Client: The binder covers the first strand of an acetyltransferase (GNAT) family protein from Alphaproteobacteria, along with the face of a neighbouring helix.

The target is: MVGTLQITFLAGLSRKGAWRGQIEAVRVAGHRRSGGIGRQMMEWAIAQCRARGCSLVQLTTDRSRADAHRFYESLGFIGSHLGYKKSL

The starting minibinder, of 79 residues, is: MNPGDRLLFIVFRPPIRNRRTGELLMEKLVVDLVIVKDEEEARRVVAETLAAKQRYAARVRRENPGVTVDLSYTVSYFN

Modelled complex:
């Protein structure tokens, strides 16, 4: 296995609301990162969200991962919001 | 990646539904990318991956008797 991710499709506030794709658990094998597998996988995932009828695709990444930030920005993602988490 | 190698997208779509009403409770795609050297390796990797996903589905059914979980999957080659 050289890469993996998960997509969850989220409905809006109603059945007629806009759908969103939530991308999670993105991983690319370390020796394959420079080979473009990450970009191919992400472009595939974005296409799946578009085909599903999503108007938005979203993800979160660790604030400390500057390389990941640059990578997602190169795909057109915008870090426009803060994510807050509370452990239970 | 070597000449002749294939990049597989193994995609699972396990819809989870309310057993009584049929209401879709969750829709998720899980994709694994695997490099394989030939069709025999591709078949073996797909079979092993499916077995692991079937164990996951069995656990969900056991832990959540009010839902149904169907496994569907596709295998695509990246061009």
């Amino acid at each position: 296995m050289v890469g993996t991710l998960q997509i969850t499709f989220l409905a809006g506030l109603s059945r007629k609301g806009a759908w969103r794709g939530q991308i999670e658990a993105v991983r690319v094998a370390g020796h394959r990162r420079s080979g473009g597998i990450g970009r191919q996988m992400m472009e595939w995932a974005i296409a799946q969200c578009r085909a599903r009828g999503c108007s938005l695709v979203q993800l979160t990444t660790d604030r400390s991962r500057a390389d990941a930030h640059r990578f997602y920005e190169s795909l057109g993602f915008i870090g426009s919001h803060l994510g807050y988490k509370k452990s239970l | 990646m070597n000449p002749g190698d294939r990049l597989l997208f193994i995609v699972f779509r396990p819809p989870i539904r309310n057993r009584r009403t049929g209401e879709l409770l969750m829709e998720k795609l899980v994709v694994d990318l695997v490099i394989v050297k030939d069709e025999e390796e591709a078949r073996r990797v797909v079979a092993e991956t499916l077995a692991a996903k079937q164990r996951y589905a069995a656990r969900v059914r056991r832990e959540n008797p009010g839902v149904t979980v169907d496994l569907s999957y596709t295998v695509s080659y990246f061009n």

How do they meet?

Consultant: The binder's second strand pairs with the target strand through backbone hydrogen bonds from Glu27, Leu29, Val31 and Leu33. Binder Phe9, Val11 and Val31 gather around target Trp44 on the helix. All structures and outcomes here are computed, and only experiments could confirm them.

Client: Call the best design so far the template. What does the first trial, Asp32Ser + Ile35Pro, do?

Consultant: Predicted affinity rises, and both swaps enter the template. Ser32 gives up the aspartate's hydrogen bond to target Thr4 and only grazes that region. Pro35 keeps the isoleucine's contact with target Val2 and adds target Met1. Proline may steady the strand's end, but neither swap is tested alone.

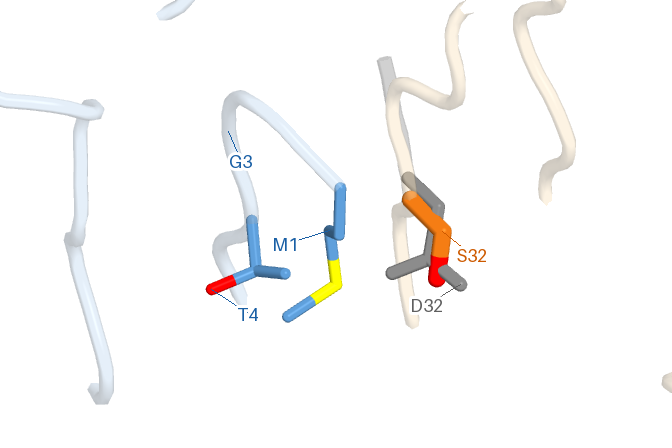
Asp32Ser near target Met1, Gly3 and Thr4, with the old side chain gray, the new one orange and target residues blue. Only one of the repeated predictions is pictured each time, with dashes for its possible hydrogen bonds; the text counts only contacts that most of the models share.

Client: What about Phe9Gln + Val36Lys?

Consultant: The pair is predicted to bind better and is carried forward. Gln9 lies against target Trp44 as phenylalanine does, while loop position 36 makes no lasting contact either way. Hydrogen bonds appear from binder Lys28 to target Gln6 and from binder Glu41 to the backbone of target Met1, so the benefit may be indirect.

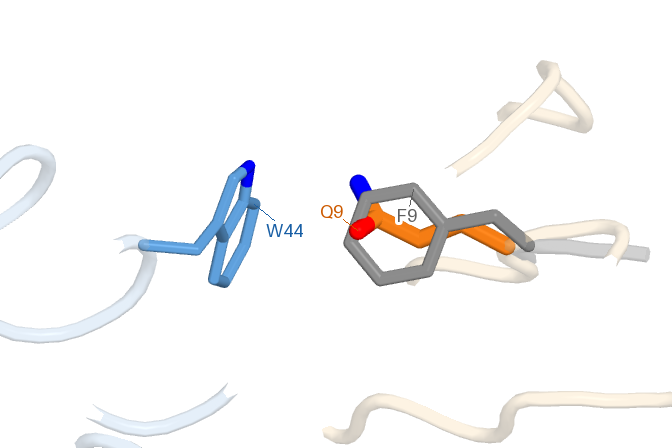
Phe9Gln beside target Trp44.

Client: And Glu41Asp, in the binder's first helix?

Consultant: It ranks about the same, so the template stands. The shorter acid still reaches the backbone of target Met1, suggesting that either length serves.

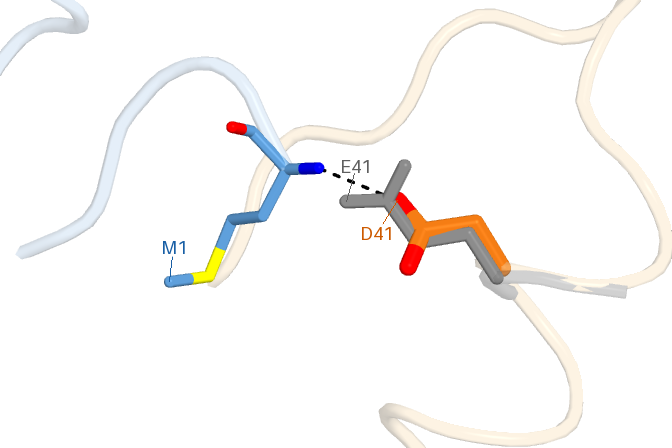
Glu41Asp with target Met1.

Client: How does Ile10Tyr + Lys28Arg fare?

Consultant: Predicted binding is weaker, and neither swap is kept. Arg28 hydrogen-bonds to target Thr8, replacing lysine's bond and packing with Gln6. Position 10, on the binder's first strand, has no stable target contact before or after. A bulky tyrosine might disturb the binder itself, though this trial cannot separate the two effects.

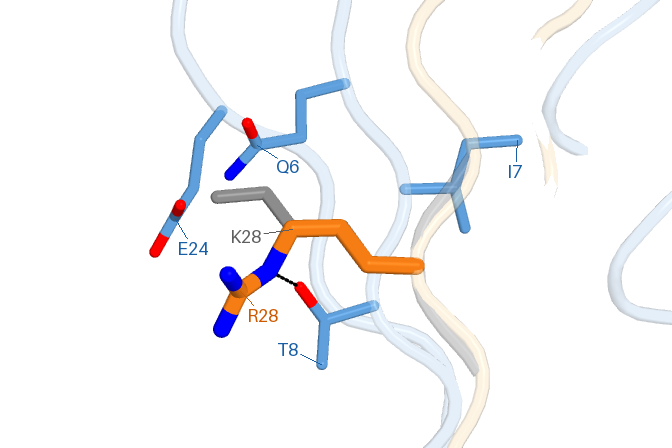
Lys28Arg among target Gln6, Ile7, Thr8 and Glu24.

Client: What of Leu24Val + Lys28Arg?

Consultant: Predicted affinity holds level, leaving the template alone. Arg28 again trades target Gln6 for Thr8. In the binder's loop, Leu24 rests on target Trp19, whereas the shorter valine only brushes it, so that contact appears dispensable.

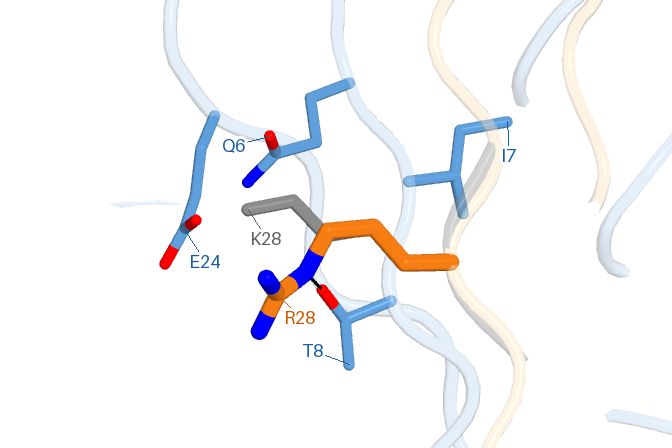
Lys28Arg shown with target Gln6, Ile7, Thr8 and Glu24.

Client: And Thr49Arg + Leu50Arg?

Consultant: The ranking hardly moves, and the template stays. Neither original helix residue engages the target. Arg49 only skims target Met1 and Thr4, and Arg50 finds no steady partner there.

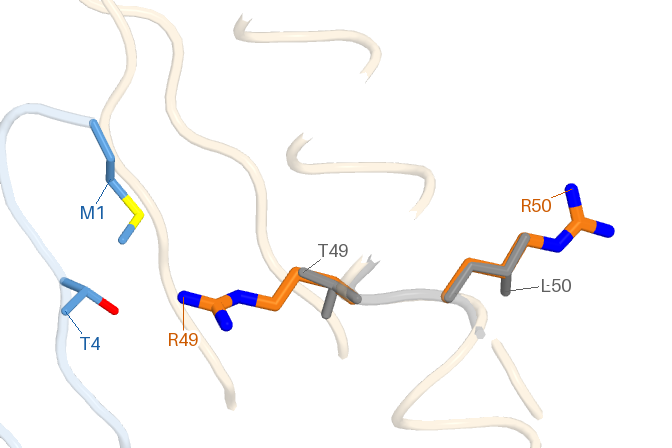
Thr49Arg + Leu50Arg with target Met1 and Thr4.

Client: What happens with Leu24Val + Tyr77Asp?

Consultant: Predicted binding is much the same, so neither is adopted. Valine again loosens the contact with target Trp19. Position 77, on the binder's fourth strand, holds no target contact as either an aromatic or an acid.

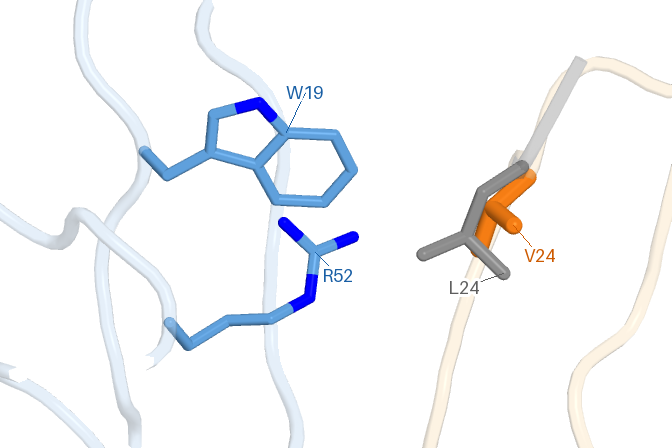
Leu24Val near target Trp19 and Arg52.

Client: How about Leu29Met + Leu33Ala?

Consultant: This is predicted to destabilize the complex greatly and is set aside. Both positions keep their backbone hydrogen bonds, and Met29 still sits against target Ile7 and Phe9. Ala33, however, loses leucine's packing with target Gly3 and Met41, and binder Val11 leaves target Trp44. The missing hydrophobic bulk at 33 is a plausible cause, although methionine may contribute. Strand pairing alone seems insufficient.

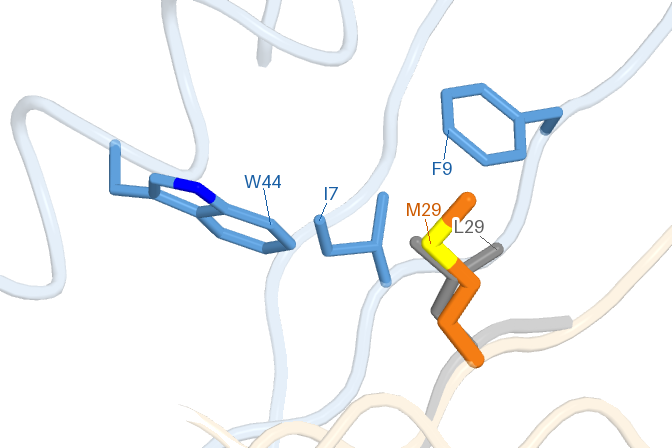
Leu29Met with target Ile7, Phe9 and Trp44.

Client: What does Pro14Tyr do?

Consultant: It ranks better and joins the template. Neither residue holds a target contact, and some interactions elsewhere disappear, including the salt bridge from binder Glu23 to target Arg15, so the contacts do not explain the gain. Tyrosine may suit the binder's first strand better, since proline lacks a backbone amide hydrogen.

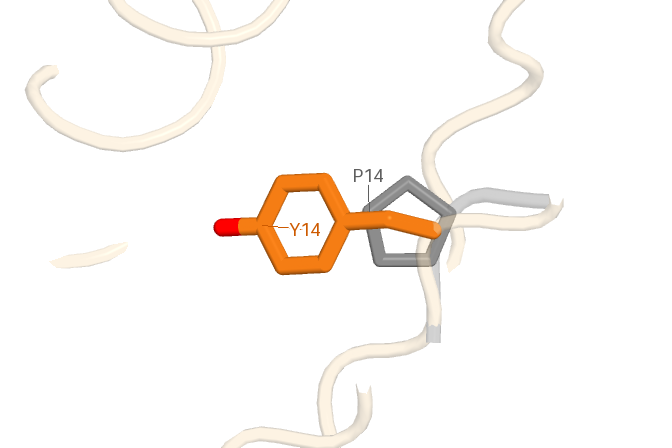
Pro14Tyr, with no target residue near enough to draw.

Client: On that template, what about Lys28Arg + Tyr77Asp?

Consultant: Predicted affinity is essentially unchanged, and so is the template. Arg28 loses the hydrogen bond to target Gln6 and makes only glancing contact with the strand, while position 77 still has no target partner.

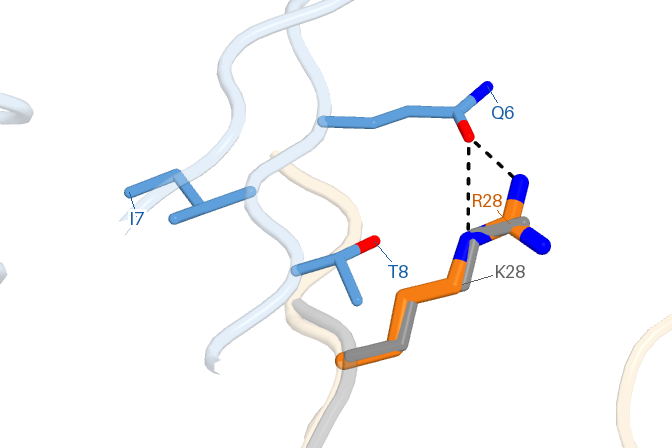
Lys28Arg alongside target Gln6, Ile7 and Thr8.

Client: And Val30Thr + Pro35Ile?

Consultant: Predicted affinity falls sharply, so the template keeps Val30 and Pro35. Thr30 still meets target Gln6 and Ile35 still meets target Val2, but binder Leu29 loses its packing against target Ile7. Local contacts explain little. A preference for proline at 35 would fit both this trial and the first, yet the added polarity at 30 could also be responsible.

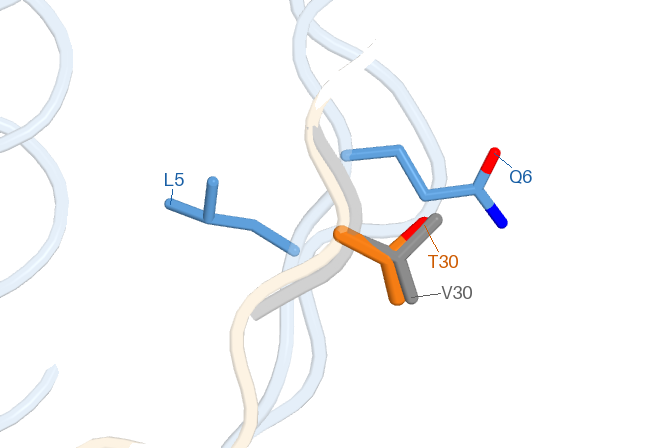
Val30Thr beside target Leu5 and Gln6.

Client: What does Lys28Arg do by itself?

Consultant: It ranks level with the template and is not kept. The hydrogen bond moves from target Gln6 to Thr8, apparently an even trade. That points to Ile10Tyr as the likelier cause of the earlier loss, although the template has since changed.

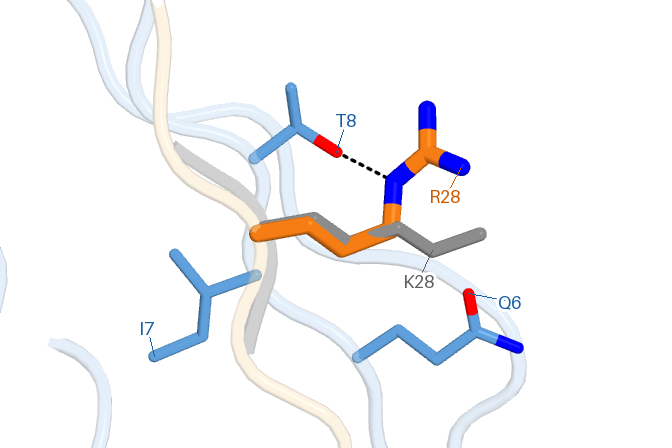
Lys28Arg with target Gln6, Ile7 and Thr8.

Client: How does Met1Tyr + Glu41Lys in the binder compare?

Consultant: It is predicted to bind about equally well, so the template stands. Tyr1 settles against target Val2 and Ile37, where methionine has no lasting contact, while Lys41 loses the hydrogen bond to the backbone of target Met1. The effects may cancel, or both may be small.

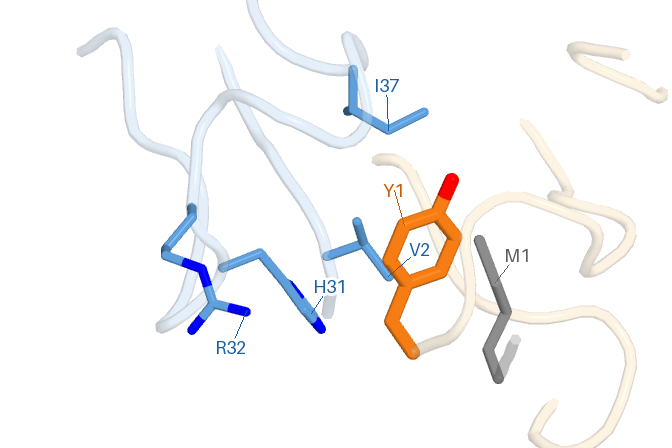
Met1Tyr near target Val2, His31, Arg32 and Ile37.

Client: And Gln9Val + Lys28Ser?

Consultant: There is no clear shift in predicted binding, and neither swap is retained. Valine leans on target Trp44 just as glutamine does. The short Ser28 gives up the hydrogen bond to target Gln6, again suggesting that this bond matters little.

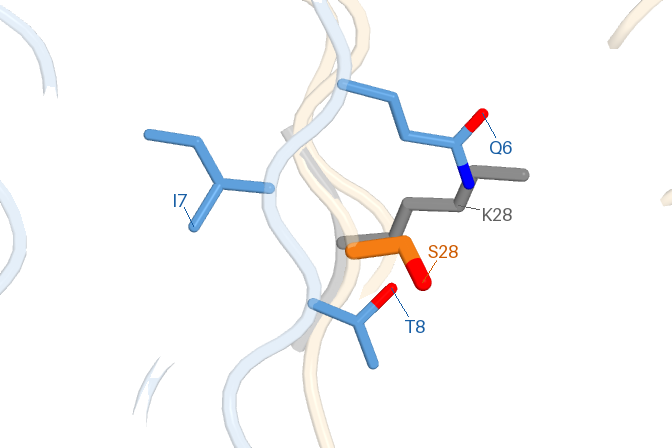
Lys28Ser by target Gln6, Ile7 and Thr8.

Client: What comes of Leu29Asp + Phe78Gly?

Consultant: The design ranks far worse and is dropped. Asp29 keeps its backbone pairing and its contact with target Phe9, and even forms a salt bridge with target Arg52, but it no longer packs against target Ile7. Gly78 loses all the phenylalanine's contacts with target Gln40, Met41 and Trp44. Placing a charge on a hydrophobic patch and uncovering the helix could each be costly, and their shares are unresolved.

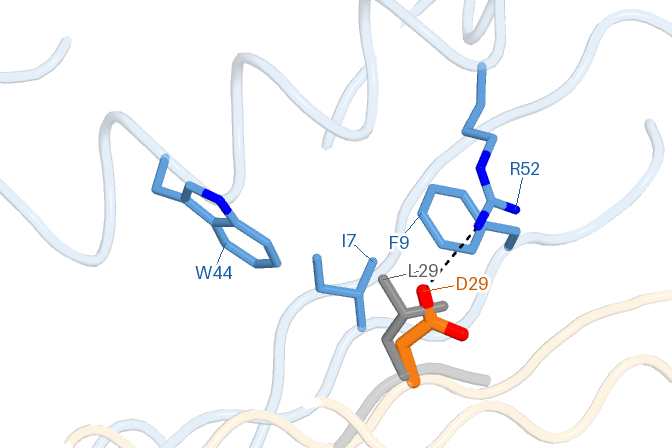
Leu29Asp among target Ile7, Phe9, Trp44 and Arg52.

Client: What about Thr49Arg alone?

Consultant: Predicted affinity stays about where it is, and Thr49 remains. Arginine reaches target Thr4 with a hydrogen bond that threonine lacks. Such a bond may gain little because it competes with water.

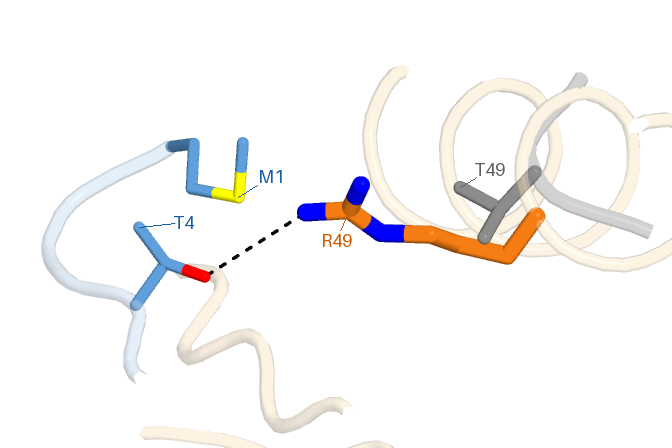
Thr49Arg near target Met1 and Thr4.

Client: Which design comes out best overall?

Consultant: The template carrying Phe9Gln + Pro14Tyr + Asp32Ser + Ile35Pro + Val36Lys, which is predicted to bind far better than the start.

Its sequence is: MNPGDRLLQIVFRYPIRNRRTGELLMEKLVVSLVPKKDEEEARRVVAETLAAKQRYAARVRRENPGVTVDLSYTVSYFN

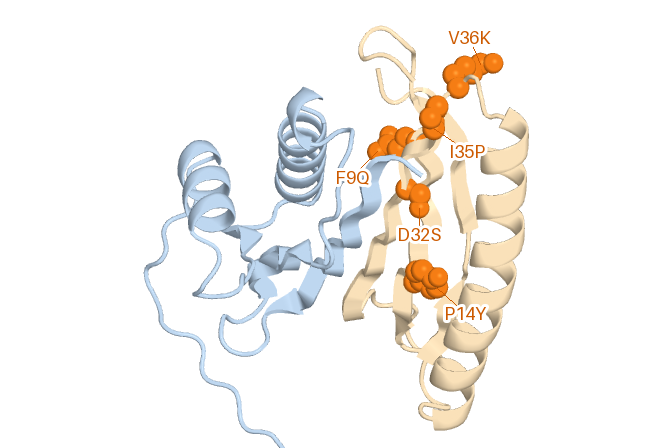
The whole final complex, with the target pale blue, the binder pale orange and side chains that differ from the start as orange spheres.

Client: So what does this target want from a binder?

Consultant: The predictions favor a paired strand backed by hydrophobic side chains. Binder Glu27, Leu29, Val31 and Leu33 supply the backbone bonds, with Glu27 also forming a salt bridge to target Arg52. Leu29 covers target Ile7 and Phe9, Val31 covers Leu5 and Trp44, and Leu33 covers Gly3 and Met41. Binder Val11 and the aromatic Phe78 add packing against the target helix.

They also favor keeping Val30 and Pro35, although the evidence for those, as for Leu29, Leu33 and Phe78, comes from paired swaps. Tyrosine over proline at binder position 14 is the only gain isolated to one swap. Binder position 9 meets target Trp44 with varied side chains, and position 28 tolerates lysine, arginine or serine.

Extra polar contacts at the rim bring little predicted benefit. The changes to avoid, on these predictions, are shrinking the binder's central hydrophobic residues, making them polar or charged, and probably putting tyrosine at position 10.